# Fitting a minibinder's sheet to an N-acetyltransferase

The surface covered by the binder was made of two helices of an N-acetyltransferase, the loop between them, and a lysine-bearing patch to one side. A 74-residue minibinder lay across it with the face of a β-sheet. All structures and outcomes here were computer predictions, untested by experiment.

Target sequence: MVEVRELTQTDIPSIVAIQKVITKGKVSAEWSKMMEEHVGDVRRPGFVALKGGKVVGFIIGEEKGEGFGMPRSGWLDMVGVDPKMMGGGVGKAMIKRLFEVFKERGITNIYTSVKWDAVDMLSFFKAVGFDRSSFINLIYKL

Starting binder sequence: MYKLALADNSEKALKHLKKIEKLLKEGDLEAAVEYLRKHYDDVEVLQMDDDRWYIVADDEDEDYIDVFTVVRVR

One target helix presented Pro13, Val16, Ala17, Lys20 and Val21, the loop offered Lys26, Val27 and Ser28, and the other helix carried Ala29, Ser32, Lys33 and Glu36. Target Lys84 lay to the side. Below, residues belong to the binder unless marked as the target's. Each candidate was built on the current lead, the best design up to that point, and compared with it.

## The face of the sheet and a flanking loop

The first candidate changed His39 to Asn and Ile65 to Val. His39, in helix 2, had no stable contact with the target, while Ile65, on strand 4, rested against target Ala17, Lys20 and Val21. In summary, the pair was a predicted improvement and became the current lead. Asn39 stayed clear of the target, and Val65 kept the same partners. Val67 gained target Ala17, while Tyr54 lost target Val16. Valine, one carbon smaller, may have let the strand settle closer, but neither mutation was tested alone.

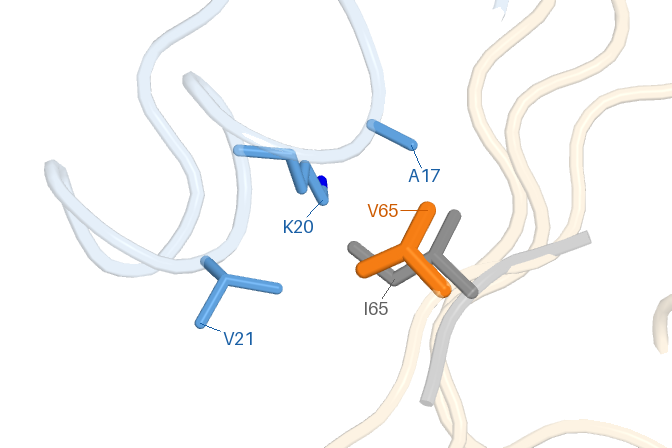
Ile65 to Val beside target Ala17, Lys20 and Val21, with the old side chain gray, the new one orange and target residues blue. These views use one predicted model apiece and draw its polar contacts as dashes; the text counts only contacts that most of the models share.

Consider next Glu44 to Asp, on strand 2, where the glutamate formed a salt bridge with target Lys20. It tended to leave predicted binding alone and was not kept. Asp44 preserved the bridge, Asp58 formed one with the same lysine, and Asp63 leaned on target Lys84. Charge apparently mattered more here than length.

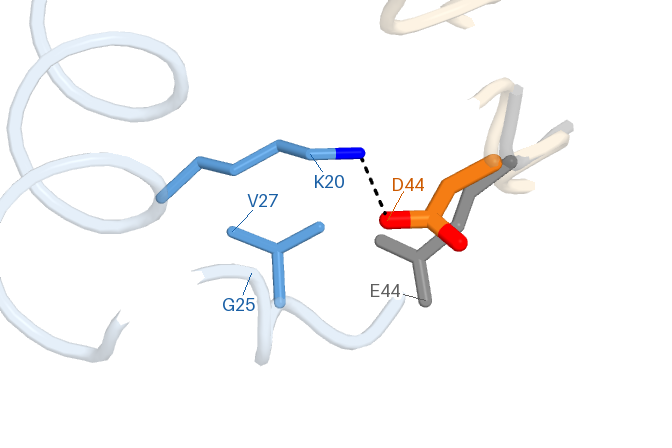
Glu44 to Asp, with target Lys20, Gly25 and Val27.

Another candidate changed Asp8 to Gln, in a loop where the aspartate had no lasting partner on the target. The computed result was about level with the current lead, which stood. Gln8 reached target Ser14 and Val56 touched target Val27, but these added contacts brought no clear benefit.

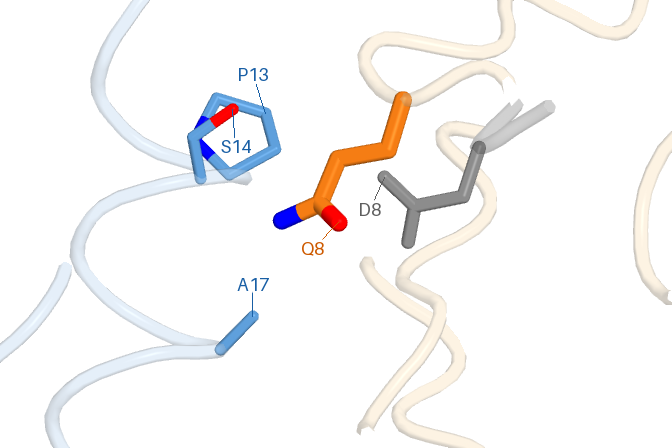
Asp8 to Gln, with target Pro13, Ser14 and Ala17.

## Around target Lys20

Glu44 to Asp was then combined with Val56 to Gln. Glu44 paired with the charge of target Lys20, and Val56, on strand 3, lay against that same residue. The predicted outcome was a large setback, with no reliable placement of the binder. Since Asp44 alone had been neutral, the glutamine was the likely cause, by itself or in combination. Valine suits both a β-strand and the hydrocarbon stem of a lysine, whereas a polar amide is costly to bury without hydrogen-bond partners.

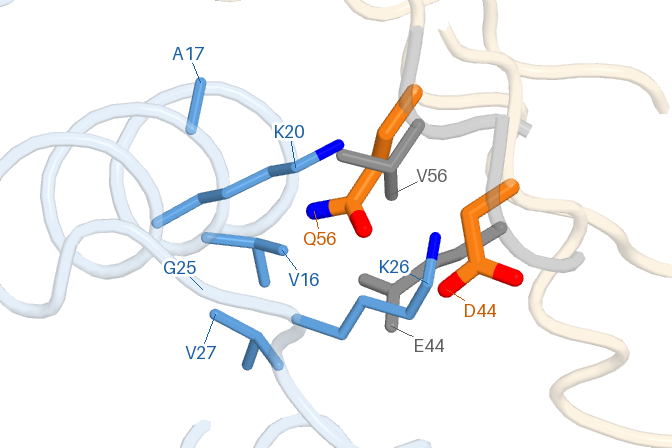
Glu44 to Asp and Val56 to Gln, with target Val16, Ala17, Lys20, Gly25, Lys26 and Val27.

Take Glu44 to Arg, which reversed the charge of a side chain bridged to target Lys20. It worsened predicted binding severely, and no trustworthy complex emerged. Arginine could not replace the salt bridge and was probably repelled by target Lys20 and nearby Lys26.

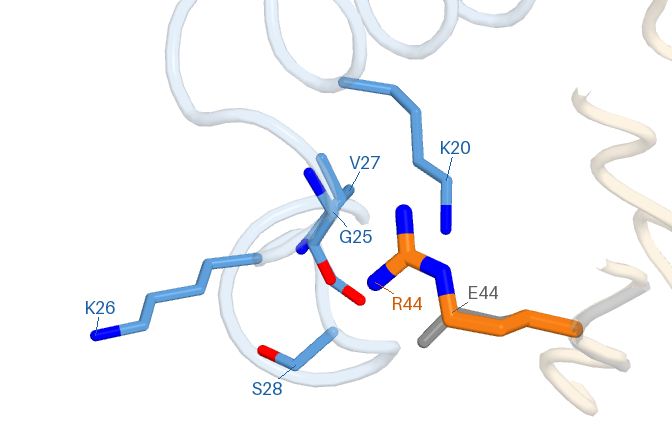
Glu44 to Arg laid onto the earlier design's pose, with target Lys20, Gly25, Lys26, Val27 and Ser28.

The next candidate paired Leu6 to Asp with Val56 to Glu. Leu6, on strand 1, only grazed target Thr10 and Pro13, while Val56 lay against target Lys20. Relative to the current lead, this was a steep predicted regression, and the binding position became uncertain. Both mutations put a charge in place of a hydrophobic strand residue, which could have harmed the interface or the fold. Their effects could not be separated.

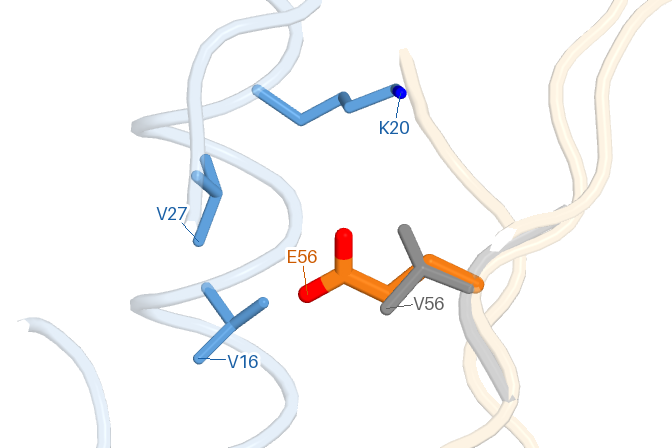
Val56 to Glu laid onto the earlier design's pose, with target Val16, Lys20 and Val27.

## The loop after strand 1 and the neighboring strands

Ser10 to Thr added a methyl group to a loop residue that had no persistent contact with the target. The verdict was a predicted improvement, and this candidate became the current lead. Thr10 made no steady contact either, but Ala7 now met target Pro13, and Asp8 lay against target Lys54 and formed a salt bridge with it. Asp58 lost its packing against target Lys20. The branched threonine may have steadied the loop in a shape that presented its neighbors to the target.

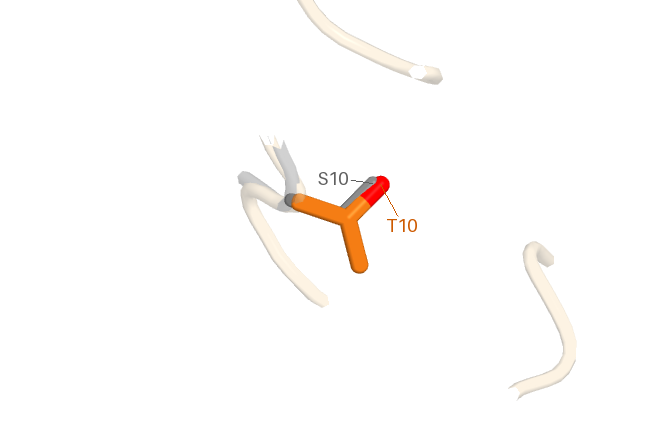
Ser10 to Thr, with no target residue near enough to be drawn.

Now consider Val56 to Ile together with Asp63 to Val. In this lead, Val56 only brushed target Val16 and Lys20, and Asp63, on strand 4, rested on target Lys84. The pair weakened predicted binding greatly. Ile56 packed against target Val16, Ala17 and Lys20, Val63 made a backbone hydrogen bond to target Lys84, and Tyr64 reached target Lys54 and Met85. However, Ala7 and Asp8 lost their packing on target Pro13 and Lys54, and Met48 left target Glu36. Extra bulk might have shifted the sheet, or the acid near target Lys84 might have been missed. Either way, closer local packing did not ensure a better design.

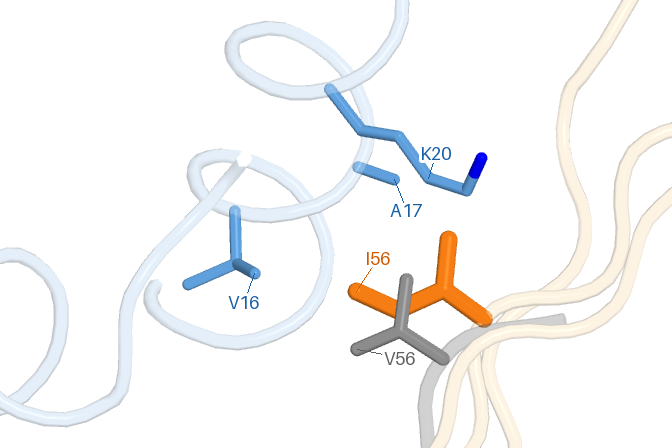
Val56 to Ile, with target Val16, Ala17 and Lys20.

Glu44 to Asp was tried on the Thr10 lead, where the glutamate still bridged to target Lys20. The prediction showed essentially no change, so Glu44 stayed. Asp44 bridged to both target Lys20 and Lys26 and packed against the latter. Asp58 regained its packing on target Lys20, while Met48 lost target Ala29. Either acid seemed adequate for this basic patch.

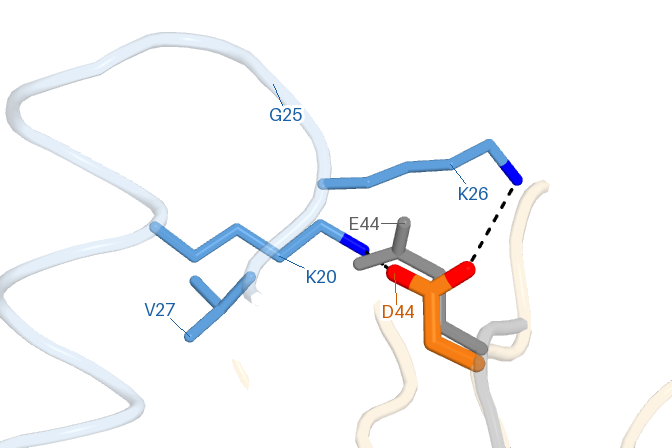
Glu44 to Asp, with target Lys20, Gly25, Lys26 and Val27.

## Strand 4 and the rim of the interface

Tyr64 to Gln replaced an aromatic residue on strand 4 that had no regular contact with the target. It amounted to a predicted improvement and was carried forward as the current lead. Gln64 only skimmed target Lys84, but Glu62 gained a backbone hydrogen bond to that residue. Asp58 packed against target Lys20 without retaining its salt bridge. Removing the ring may have let this edge approach the target more comfortably.

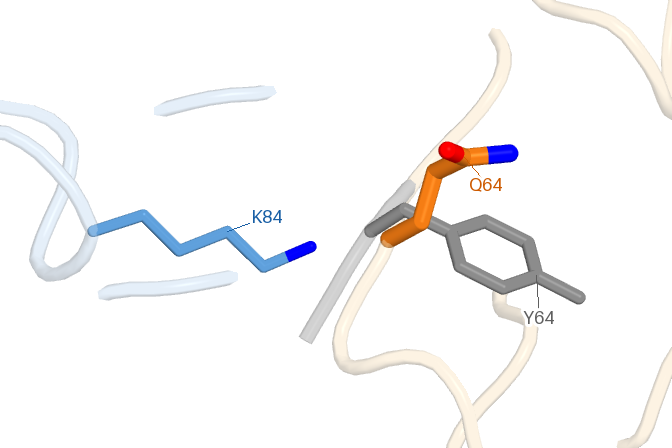
Tyr64 to Gln, with target Lys84.

At the opposite rim, consider Leu46 to Lys on strand 2, where the leucine nestled against target Val27, Ser28 and Ala29. Predicted binding fell sharply, and the binder could not be placed with confidence. This small, uncharged patch suited a branched hydrocarbon. Lysine probably fitted it poorly and brought positive charge to an already lysine-rich surface.

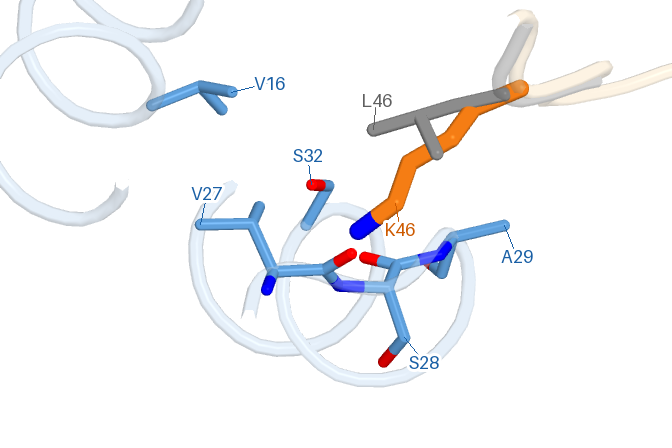
Leu46 to Lys laid onto the earlier design's pose, with target Val16, Val27, Ser28, Ala29 and Ser32.

Glu62 to Arg altered the loop residue that made a backbone hydrogen bond to target Lys84. The candidate was predicted to fall behind the current lead. Arg62 made only a glancing contact with that lysine, and Ala7 and Asp8 lost their packing on target Pro13 and Lys54. A backbone bond needs no particular side chain, so the positive charge may have acted by pushing the loop away.

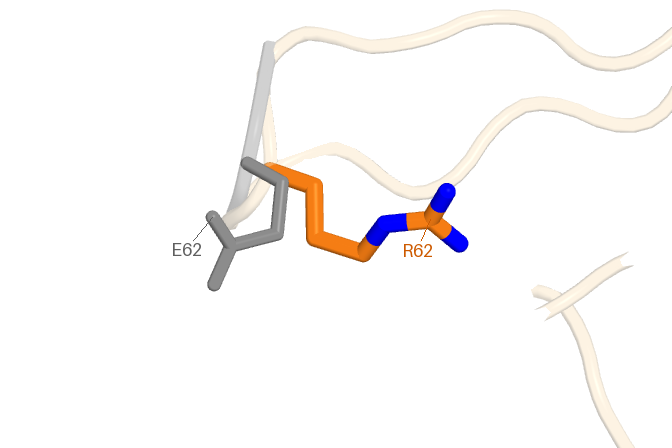
Glu62 to Arg, with no target residue near enough to be drawn.

Val65 to Phe and Thr69 to Trp came together on strand 4. Val65 sat against target Ala17, Lys20 and Val21, while Thr69 scarcely reached target Pro13. The computed outcome was a major setback, without a dependable binding position. Large rings plausibly crowded a closely fitted helix face, although neither could be blamed individually.

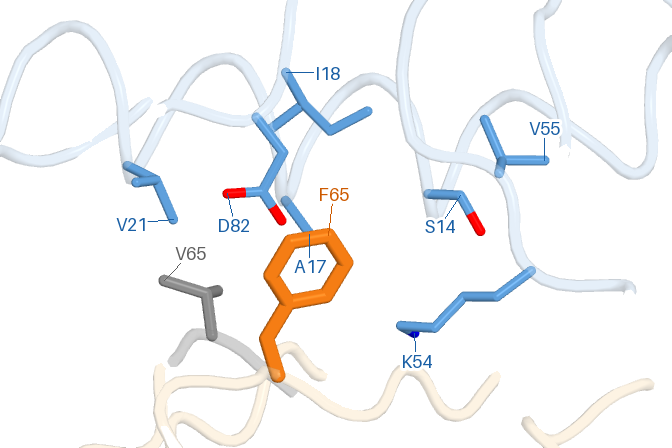
Val65 to Phe, with target Ser14, Ala17, Ile18, Val21, Lys54, Val55 and Asp82.

Take instead Val65 to Gly, which removed the side chain lying on target Ala17, Lys20 and Val21. It made predicted binding much worse. That packing vanished, and Gly65 made a backbone hydrogen bond to target Lys54. Leu6 met target Thr10, and binder Thr10 met target Lys54, while Ala7 and Asp8 lost their packing. Glu44 touched target Lys20 but no longer bridged to it. The binder seemed to have slipped, probably because glycine left a hydrophobic gap and loosened the strand.

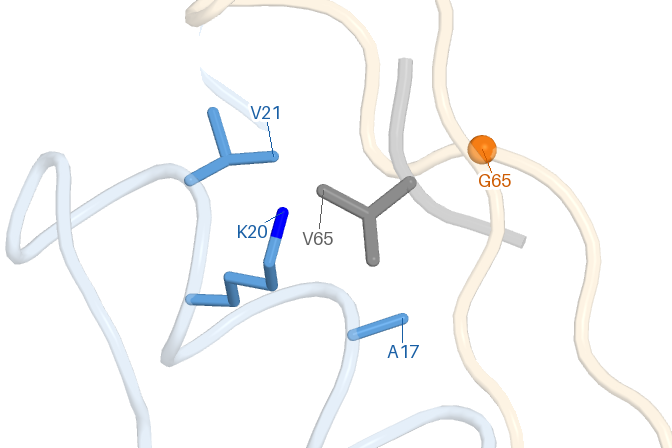
Val65 to Gly, with target Ala17, Lys20 and Val21.

## The acid on strand 2 and the outer loops

One candidate joined Glu44 to Asp with Glu60 to Tyr. Glu44 held its salt bridge to target Lys20, and Glu60, in a loop, had no stable target contact. Against the current lead, it was a predicted regression. Asp44 kept the bridge and touched target Lys26, while Tyr60 found no partner. The Ala7 and Asp8 packing disappeared, as did the backbone bond from Glu62 to target Lys84. Asp44 had been neutral on earlier leads, so suspicion fell on Tyr60, though its own contacts offered no explanation.

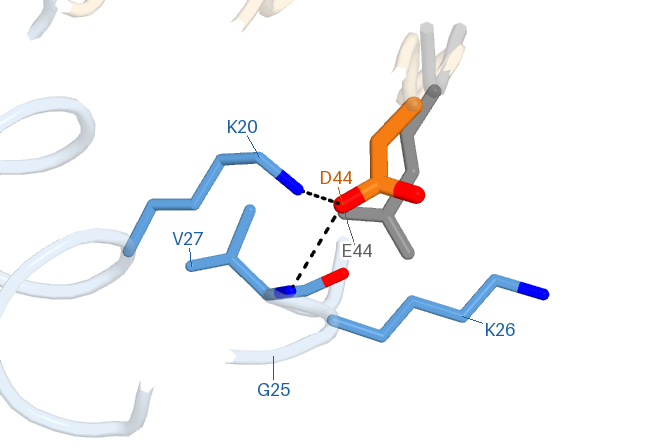
Glu44 to Asp, with target Lys20, Gly25, Lys26 and Val27.

Glu44 to Arg was also tested on the Gln64 lead, again replacing the acid paired with target Lys20. The result was a large predicted setback, with no credible complex. The gains made elsewhere evidently could not offset a charge reversal here.

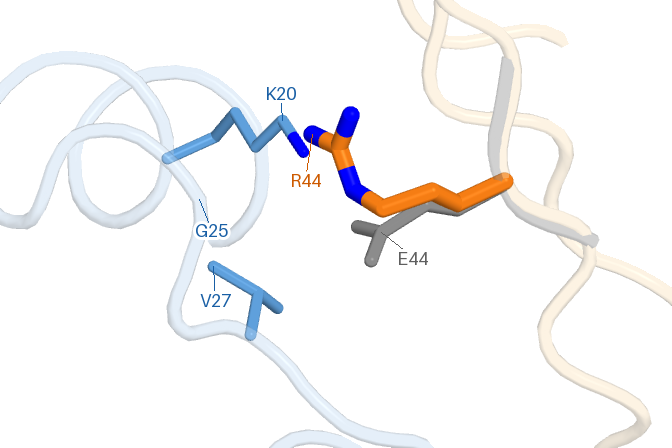
Glu44 to Arg laid onto the earlier design's pose, with target Lys20, Gly25 and Val27.

Consider Asn9 to Asp, at a loop position with no sustained target contact. It left predicted binding about the same and was not kept. Asp9 also stayed off the target, so its new charge presumably had nothing to pair with.

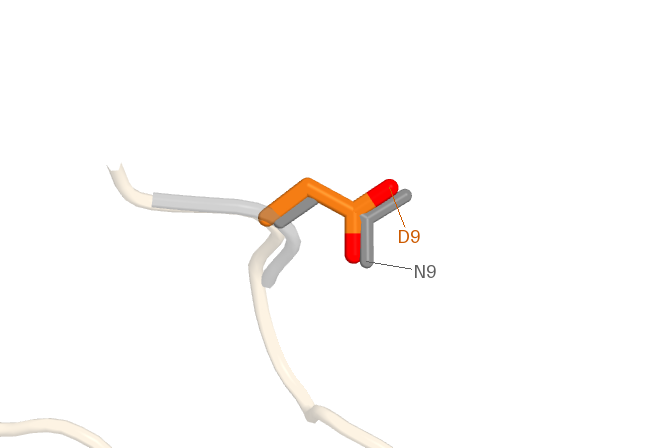
Asn9 to Asp, with no target residue near enough to be drawn.

## The interface as a whole

The best design carried His39 to Asn, Ile65 to Val, Ser10 to Thr and Tyr64 to Gln. It was predicted to be far better than the start, with a confidently modelled interface.

Final binder sequence: MYKLALADNTEKALKHLKKIEKLLKEGDLEAAVEYLRKNYDDVEVLQMDDDRWYIVADDEDEDQVDVFTVVRVR

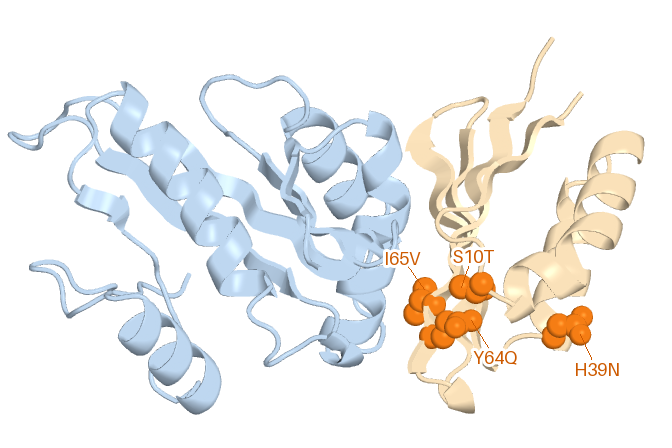
The whole final complex, with the target pale blue, the binder pale orange and side chains that differ from the start as orange spheres.

The predictions favored moderately sized hydrophobic side chains on the sheet: Val65 on target Ala17, Lys20 and Val21, Val56 on target Lys20, and Leu46 on target Val27, Ser28 and Ala29. At position 44 they favored an acid, either Glu or Asp, facing target Lys20.

Other interface residues were never varied, so their requirements remained untested. Asp42 bridged to target Lys20, Arg52 and Tyr54 bonded to target Glu36, and Met48, Tyr54 and Val67 covered the helices.

At the rim, the predictions favored Thr10 and Gln64, which seemed to act indirectly, alongside Ala7 on target Pro13, Asp8 paired with target Lys54, and backbone bonds from Glu62 and Asp63 to target Lys84. They disfavored positive charge at positions 44, 46 and 62, and glycine at 65. Polar or larger residues at 56 and aromatic rings at 65 and 69 also looked risky, although these were seen only alongside other mutations.